# Redesigning a minibinder against 2-C-methyl-D-erythritol 4-phosphate cytidylyltransferase

The target is 2-C-methyl-D-erythritol 4-phosphate cytidylyltransferase from Sedimentisphaera.

Target sequence: MKAAVIICAAGGSTRFEGKTKKVFEKAAGKPLFLHSVNLFSEMDEVVQIILAAAEEDHEKIKLNWEANLAFAGVQLSAGGQTRGETVAKAFEMVSEAADIVAVHDAARCCLTEQWARKVLQKAYQTGAAIPASPVTATLKRVSEEGVISETVNRNSLYSAQTPQAFSRELFAKALAKCENLAEFSDDSMMAENIGAEVHIVETDDTNIKVTKKADIAVANAVISSREKKTPKTIHPFREDQMW

Starting minibinder: VVYRSRAARRLARRLRSLERFLRRASSRNRSIRRQLRALLRAIERSIKTSDPEVRRVLRRKRRAIRRFLDQ

The two are predicted to dock like this:
């Protein structure tokens, strides 16, 4: 099985406190997107990596990390006005040799190779798969006035994560049938829209998405804990350098 | 050359990408030179702890980068 991976780094430029765009924030001394680049570049089944970033960010990315991207064989793609346009543009660059296309949020810097492999394999077997973790917190529905209207039954509820993986042919059909790319909250929803069955691979909450500054401390703790248990001495660029 | 190790095969694939980049890049570009010096330091550390096949690929990458920086 041969996979192409699209890493989405084009959104969320105003979500962090202060002046730094989320795409340039660091966890464990590396920009969030580099954790994902390094992970997928270590996987033999991954034959293509496309980093989708806003065009205005390309100069700064090249200035600081072009050698890293070249080393990992990463192609840059211009972002669109929406996440869906960003993914569609990047998909045009996907090799016809790829059996699987996976879309991954750059902000999920704590993905493991084991989870990534399981998702890619499940998508190869079934046509579509995503990682998801069971909802463990009690969920409340709240009115505009801030009043609880119900406690939601959380049985069989899961939080969707990335990478979201699909057969290349299925993903092409889902994109072609999509009339409004902005209406879907994730890529698997496009596949659902054309009647595809999307399977899950159960993960846990350590596959976090960094959306605020406090999440960086959590990401650092997760990365540190894993390095103590299974230090990766094979990857030459895992040090706390500018890479 | 055919490598038995998954890590060595993976690194060899990325060596071709790096070599293409180095042929296109300006040797006068200070940012590229800074980035490549950091890569060299990481490669030197990894060579000391790597198995023979991985070490061979890393030495080839090191030579390519050093050649570029010597221009």
């Amino acid at each position: 099985m041969k996979a192409a991976v699209i890493i989405c780094a084009a959104g969320g430029s105003t979500r962090f406190e202060g002046k730094t765009k989320k795409v340039f924030e660091k966890a464990a001394g590396k920009p969030l997107f580099l954790h994902s680049v390094n992970l997928f570049s270590e996987m033999d089944e991954v034959v293509q990596i496309i980093l989708a970033a806003a065009e205005e960010d390309h100069e700064k990315i090249k200035l600081n990390w072009e050698a890293n991207l070249a080393f990992a064989g990463v192609q840059l793609s211009a972002g669109g006005q929406t996440r869906g346009e960003t993914v569609a543009k990047a998909f045009e660059m996907v090799s016809e040799a790829a059996d699987i296309v996976a879309v991954h949020d750059a902000a999920r810097c704590c993905l493991t190779e084991q989870w990534a492999r399981k998702v890619l394999q499940k998508a190869y077997q079934t046509g579509a798969a995503i990682p998801a973790s069971p909802v463990t917190a009690t969920l409340k529905r709240v009115s505009e006035e801030g009043v609880i209207s119900e406690t939601v039954n959380r049985n069989s509820l899961y939080s969707a994560q990335t990478p979201q993986a699909f057969s290349r042919e299925l993903f092409a059909k889902a994109l072609a049938k999509c009339e409004n790319l902005a209406e879907f909250s994730d890529d698997s929803m496009m596949a659902e829209n054309i009647g595809a069955e999307v399977h899950i691979v159960e993960t846990d909450d350590t596959n976090i998405k960094v959306t605020k500054k406090a999440d960086i401390a959590v990401a650092n703790a997760v990365i540190s804990s894993r390095e103590k248990k299974t230090p990766k001495t094979i990857h030459p660029f895992r040090e706390d350098q500018m890479w | 050359v055919v490598y038995r190790s998954r890590a060595a095969r993976r690194l060899a694939r990325r060596l071709r990408s790096l070599e293409r980049f180095l042929r296109r890049a300006s040797s006068r570009n200070r940012s590229i030179r800074r980035q490549l010096r950091a890569l060299l330091r990481a490669i030197e550390r990894s060579i000391k702890t790597s198995d023979p096949e991985v070490r061979r690929v890393l030495r080839r990458k090191r030579r390519a980068i050093r050649r570029f920086l010597d221009q």

All structures and binding effects here are computed estimates, and confirming them would take experiments.

## F21Q/A42G

How does F21Q/A42G look for binding?

Result: Poor; predicted binding deteriorates, and the starting design remains the working design.

The binder's Phe21, on helix 1, lies against target Glu66, Ala67 and Ala70, while its Ala42, on helix 2, meets target Pro236. The candidate finds no reliable pose. Glutamine gives up a broad nonpolar face and glycine tends to loosen helices, so either could be responsible.

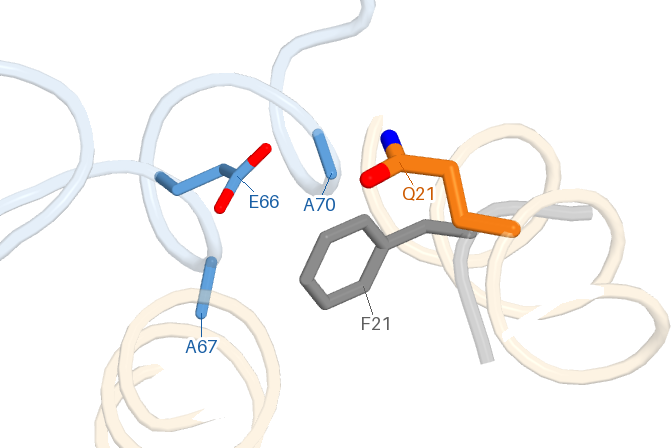
F21Q overlaid on the earlier pose near target Glu66, Ala67 and Ala70, with the old side chain gray, the new one orange and target residues blue. Only one of the repeated predictions is pictured each time, with dashes for its possible hydrogen bonds; the text follows the consensus of the predictions, so the two can differ.

## R6V/Q35N

After R6V/Q35N, does binding go down?

Result: Yes, it is predicted to fall, so both changes are dropped.

Binder Arg6, on helix 1, forms a salt bridge with target Asp44. Binder Gln35, on helix 2, hydrogen-bonds to the backbone of target Lys62, Leu63, Glu66 and Ala67. Valine has no charge and asparagine may be too short, though without a dependable pose the cause stays open.

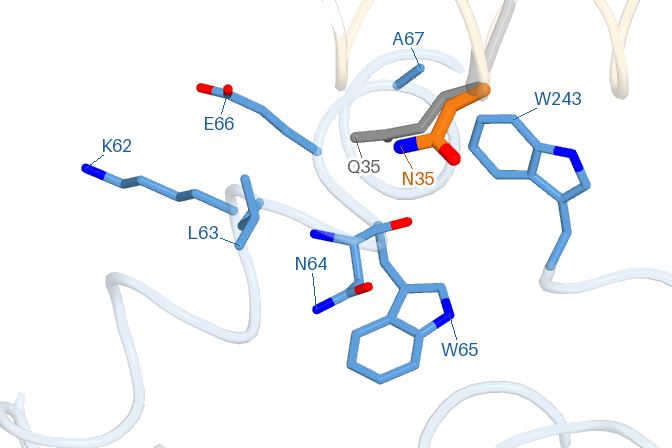
Q35N overlaid on the earlier pose, with target Lys62 through Ala67 and Trp243.

## R14H

Consider R14H. Does it raise, lower or preserve binding?

Result: It roughly preserves predicted binding and is not adopted.

On binder helix 1, Arg14 only grazes the target. Histidine rests against target Ala72 and hydrogen-bonds to its backbone, but the pose shifts. Binder Arg10 trades its salt bridge with target Glu42 for a backbone bond to Ser41, and binder Leu39 leaves target Phe237. Gains and losses seem to cancel.

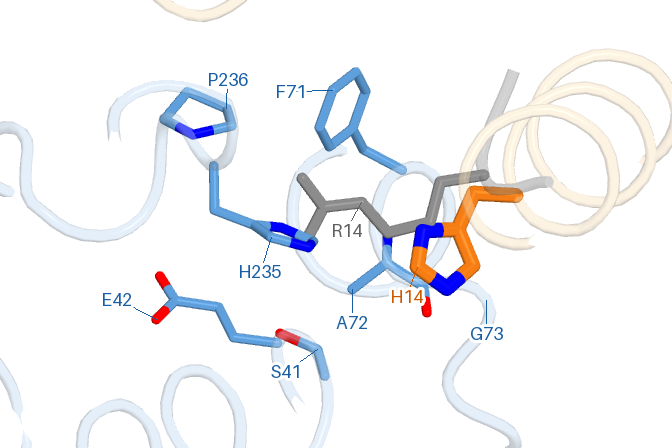
R14H with target Ser41, Glu42, Phe71 and Ala72.

## R14I/S31L

What is the outlook for R14I/S31L?

Result: Unfavorable; modelled binding weakens, and the pair is discarded.

Binder Arg14 has little contact to lose, but Ser31, on helix 2, hydrogen-bonds to the backbone of target Leu63. A leucine side chain cannot do that, which may help explain why no convincing pose emerges.

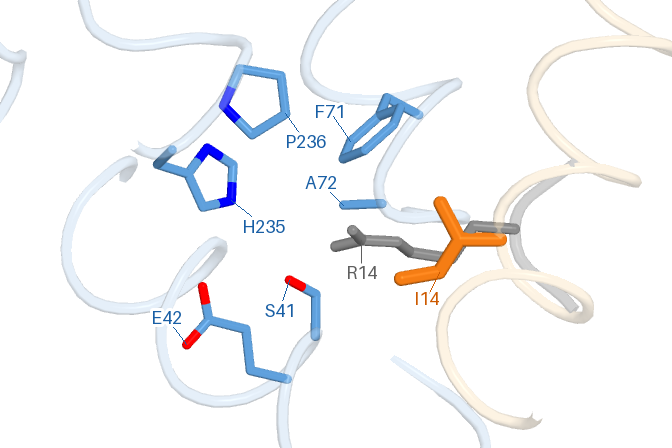
R14I with target Ser41, Glu42, Phe71 and Ala72.

## L18P/L39M

Does L18P/L39M weaken binding?

Result: Yes, predicted binding drops, and the working design stands.

Binder Leu18 brushes target Ala70 and Phe71, and binder Leu39 sits against target Phe237. The candidate's placement is uncertain. Proline inside helix 1 is the natural suspect because it interrupts backbone hydrogen bonding, but the methionine is not tested separately.

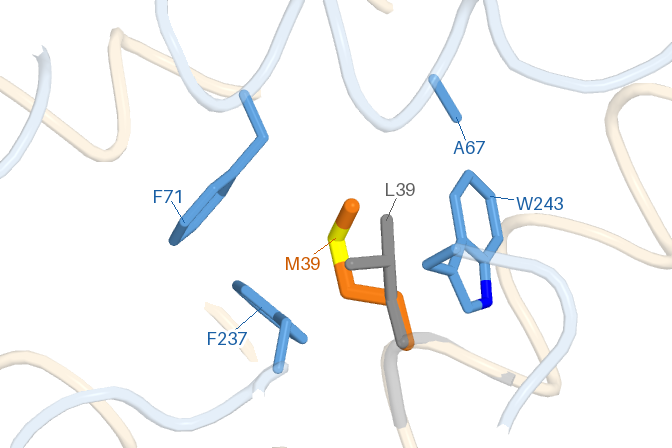
L39M overlaid on the earlier pose, with target Ala67, Phe71, Phe237 and Trp243.

## R10A

Will R10A raise, lower or preserve binding?

Result: It raises predicted binding greatly, and this candidate becomes the working design.

Binder Arg10, on helix 1, forms salt bridges with target Glu42 and Asp44 and bonds to the Glu42 backbone. Alanine simply tucks against Glu42 and Met43. Binder Arg9 and Arg13 now reach Asp44, with Arg9 forming a salt bridge as Arg6 loses its own. A small side chain plausibly lets the helix seat better while its neighbors handle the charge.

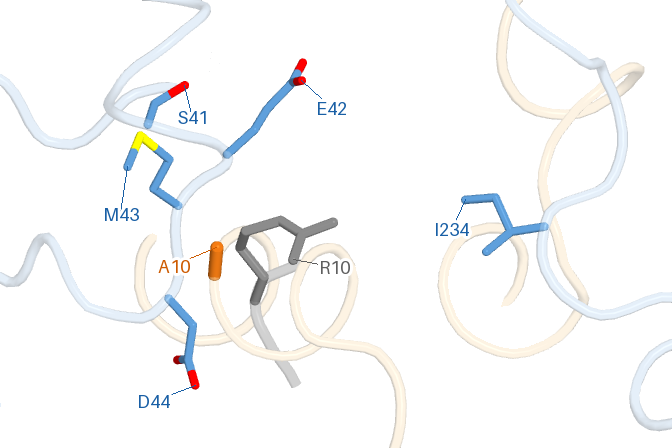
R10A with target Ser41, Glu42, Met43 and Asp44.

## R45D/K61I

How does binding fare with R45D/K61I?

Result: Well; computed binding improves, and both changes join the working design.

Binder position 45, on helix 2, now has no lasting target contact as either residue. On helix 3, isoleucine replaces lysine against target Phe71, and a nonpolar side chain may suit that ring better. The pose also shifts: binder Arg14 reaches Phe71 but loses backbone bonds to target Ser41 and Val46. Neither change can take sole credit.

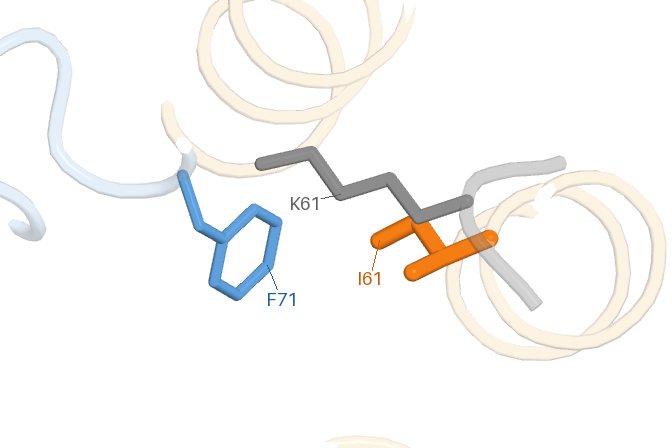
K61I with target Phe71.

## I32F/Q35V

Is binding weaker after I32F/Q35V?

Result: Yes, it is predicted to be much weaker, and the pair is set aside.

On binder helix 2, Ile32 just skims target Glu66, while Gln35 still bonds to the neighboring target backbone. Valine removes the amide behind those bonds, and phenylalanine adds bulk nearby. As with the earlier Gln35 replacement, no reliable pose is found.

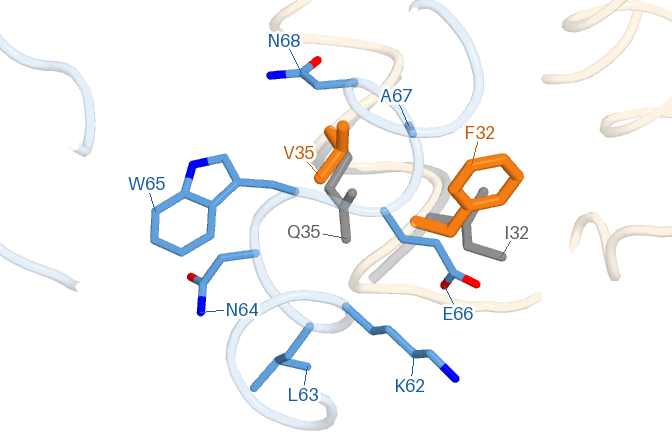
I32F/Q35V overlaid on the earlier pose, with target Lys62 through Asn68.

## R6A/R13Q

Take R6A/R13Q. Which way does binding move?

Result: Predicted binding falls, so neither change is kept.

Binder Arg6 leans on target Asp44, which alanine hardly reaches. Binder Arg13 forms a salt bridge with Asp44 and bonds to the backbone of target Met43, Asp44 and Val46; glutamine keeps only the Asp44 backbone bond. Binder Ser17 also loses its bond to target Ala70. Stripping positive charge from beside this acidic loop may be the cost.

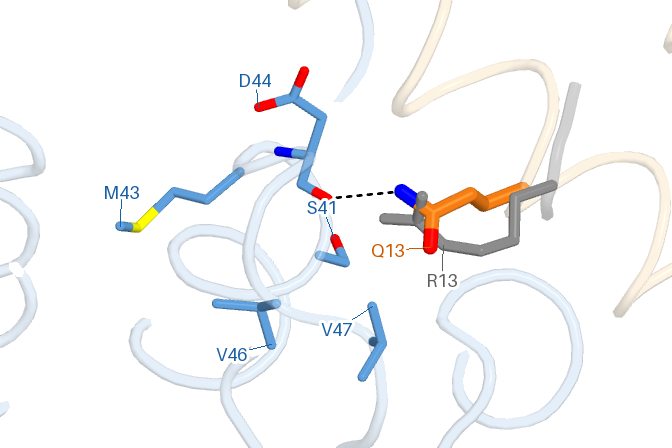
R13Q with target Ser41, Met43, Asp44, Val46 and Val47.

## A42N

How does A42N look for binding?

Result: Poor; modelled binding declines, and alanine stays.

Neither residue makes a stable target contact from binder position 42, so contacts do not explain this. Asparagine favors helices less than alanine does and might unsettle helix 2.

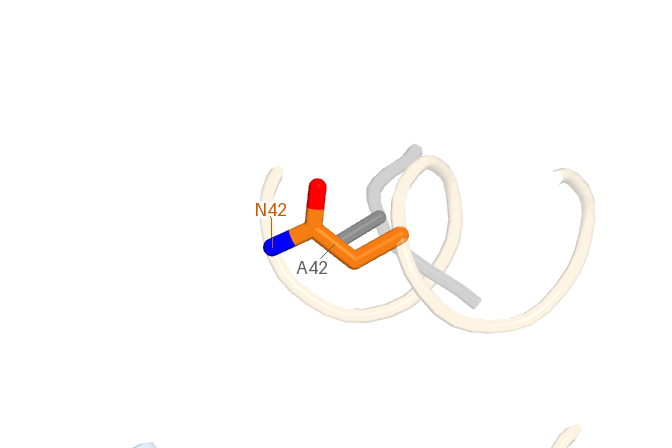
A42N, with no target residue close enough to draw.

## L18E/R34V

Does binding drop with L18E/R34V?

Result: Yes, the predicted drop is large, and both changes are rejected.

Binder Leu18 now rests on target Phe71, and binder Arg34, on helix 2, bonds to the backbone of target Leu63. Glutamate brings charge to a nonpolar contact, and valine cannot supply the hydrogen bond. Either could account for the lack of a credible pose.

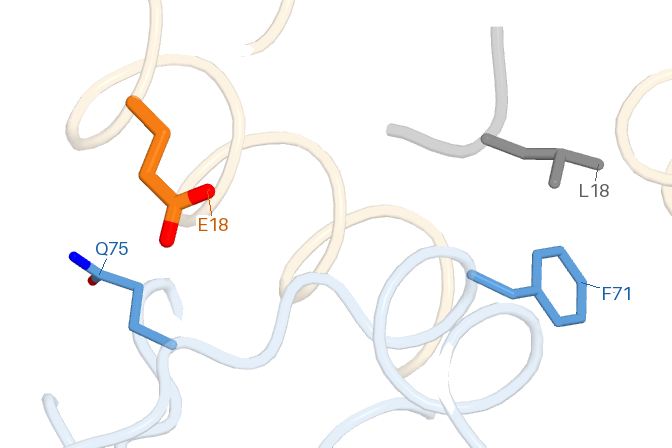
L18E overlaid on the earlier pose, with target Phe71 and Gln75.

## S17N/T49V

Does S17N/T49V raise, lower or preserve binding?

Result: It preserves predicted binding, more or less, and is not carried forward.

On binder helix 1, Ser17 bonds to the backbone of target Ala70. Asparagine bonds to the Phe71 backbone instead and also lies against that residue. Binder Thr49 has no persistent contact, and valine only grazes target Lys232. This looks like an even exchange.

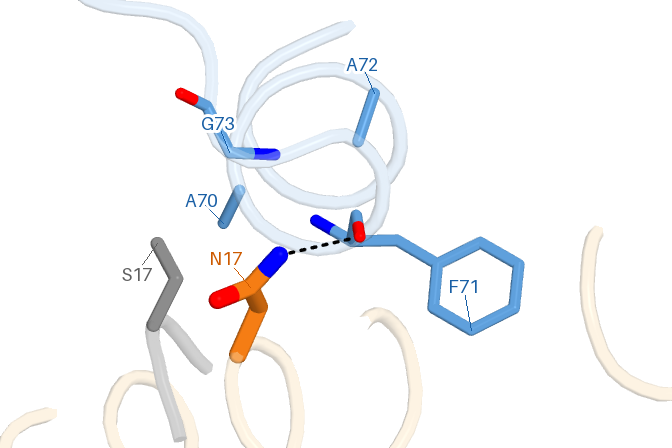
S17N with target Ala70 through Gly73.

## S17N/I61F

What are the prospects for S17N/I61F?

Result: Very poor; computed binding deteriorates sharply, and the candidate is dropped.

This time binder Asn17 touches target Gly73, with no bond replacing serine's to Ala70. Binder Phe61 meets target Phe71 as isoleucine does, but binder Leu18 loses that contact, and binder Arg13 loses backbone bonds to target Asp44 and Val46. Since S17N is tolerated alongside T49V, crowding by the larger ring is the likelier cause.

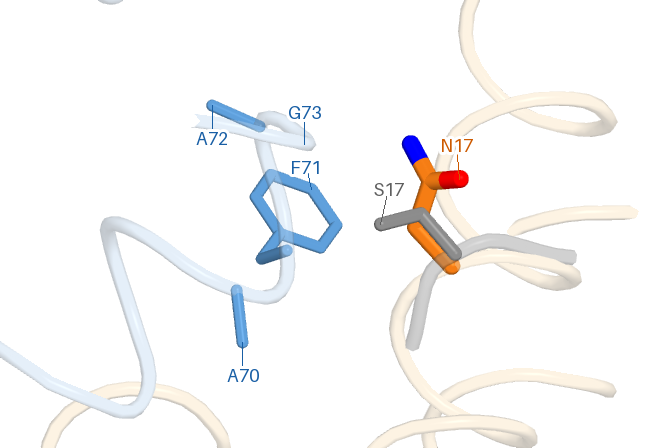
S17N beside target Ala70, Phe71, Ala72 and Gly73.

## R6M/R14K

After R6M/R14K, does binding go down?

Result: No, it stays about level in the prediction, and the working design is unchanged.

Binder Met6 keeps arginine's contact with target Asp44 without placing a like charge near target Arg117. Binder Lys14 retains arginine's contacts with target Ser41 and Phe71, adding a hydrogen bond to Ser41 and a salt bridge to Glu42. Binder Arg13 loses backbone bonds to target Asp44 and Val46 while gaining one to Ser41, perhaps offsetting the benefit.

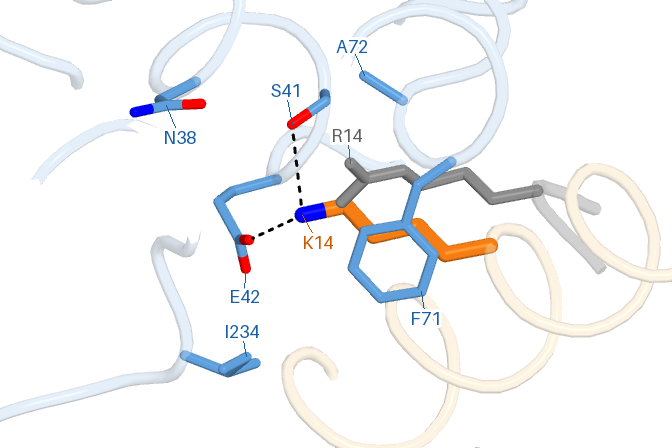
R14K with target Ser41, Glu42 and Phe71.

## R6K/I43Y

Consider R6K/I43Y. What happens to binding?

Result: It is predicted to fall steeply, so the pair is discarded.

Like arginine, binder Lys6 touches target Asp44 and sits near Arg117. Binder Tyr43, on helix 2, meets target Phe71 just as isoleucine does. The contacts leave the drop unexplained, although tyrosine's bulk and hydroxyl may fit poorly there.

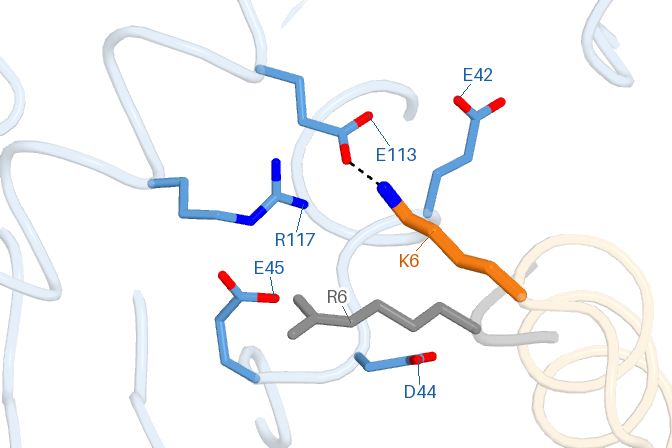
R6K with target Glu42, Asp44, Glu45, Glu113 and Arg117.

## L11Q/S17N

How does L11Q/S17N look for binding?

Result: Promising; predicted binding improves, and both changes enter the working design.

On binder helix 1, Leu11 scarcely reaches target Phe71, whereas glutamine hydrogen-bonds to target Glu42. Binder Asn17 again swaps the Ala70 backbone bond for one to Phe71. The pose shifts, giving binder Arg6 and Arg14 salt bridges to target Glu45 and Glu42, respectively, while binder Arg13 loses its bridge to Asp44. Glutamine plausibly suits this acidic edge, but it is never tested alone.

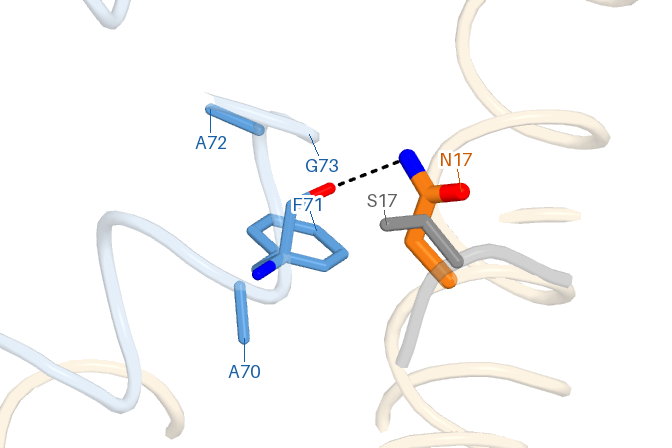
S17N among target Ala70, Phe71, Ala72 and Gly73.

## R13V/K48R

Does R13V/K48R reduce binding?

Result: No, modelled binding holds roughly steady, and the changes are not adopted.

Valine gives up binder Arg13's backbone bonds to target Met43, Asp44 and Val46. On binder helix 2, Arg48 reaches target Trp243, where lysine has no steady partner. Binder Arg6 also regains a salt bridge to target Asp44, so new contacts may compensate.

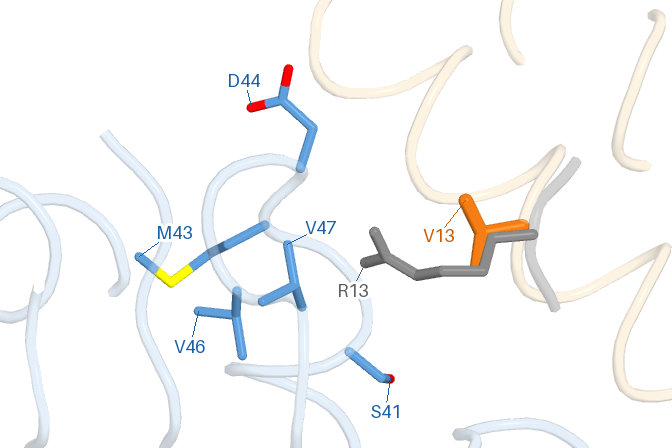
R13V with target Ser41, Met43, Asp44, Val46 and Val47.

## What this target wants

The best design carries R10A/L11Q/S17N/R45D/K61I. It is predicted to bind far better than the start, with a confidently modelled interface.

Final sequence: VVYRSRAARAQARRLRNLERFLRRASSRNRSIRRQLRALLRAIEDSIKTSDPEVRRVLRRIRRAIRRFLDQ

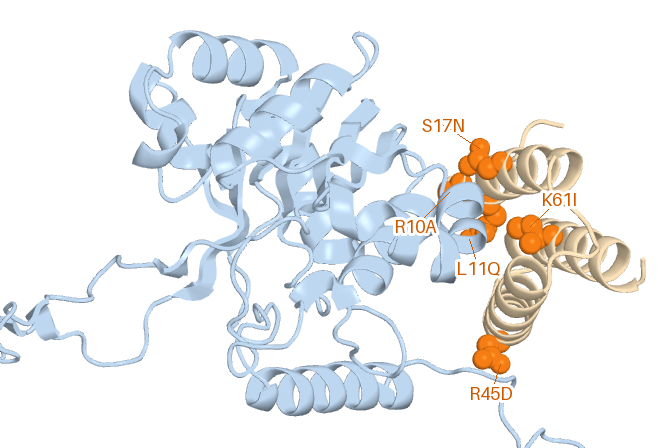
The final complex, with the target pale blue, the binder pale orange and side chains that differ from the start as orange spheres.

At the target's acidic stretch from Glu42 to Glu45, the predictions favor a small residue at binder position 10, the only gain traced to a single change. Around it, binder Arg6, Arg9 and Arg14 supply salt bridges and Gln11 a hydrogen bond. Individual arginines can be replaced in some combinations, but removing Arg6 and Arg13 together fares worse.

Around target Phe71, they favor aliphatic side chains at binder positions 18, 39, 43 and 61, with Asn17 bonding to the target backbone. Along target Leu63 to Ala70, they favor keeping the binder's Ser31 and Gln35 for backbone hydrogen bonds, and Phe21 and Leu36 for packing.

The changes to avoid, mostly inferred from pairs, are aromatic rings at binder positions 43 and 61, proline or negative charge at 18, shorter side chains at 35, and glycine or asparagine at 42.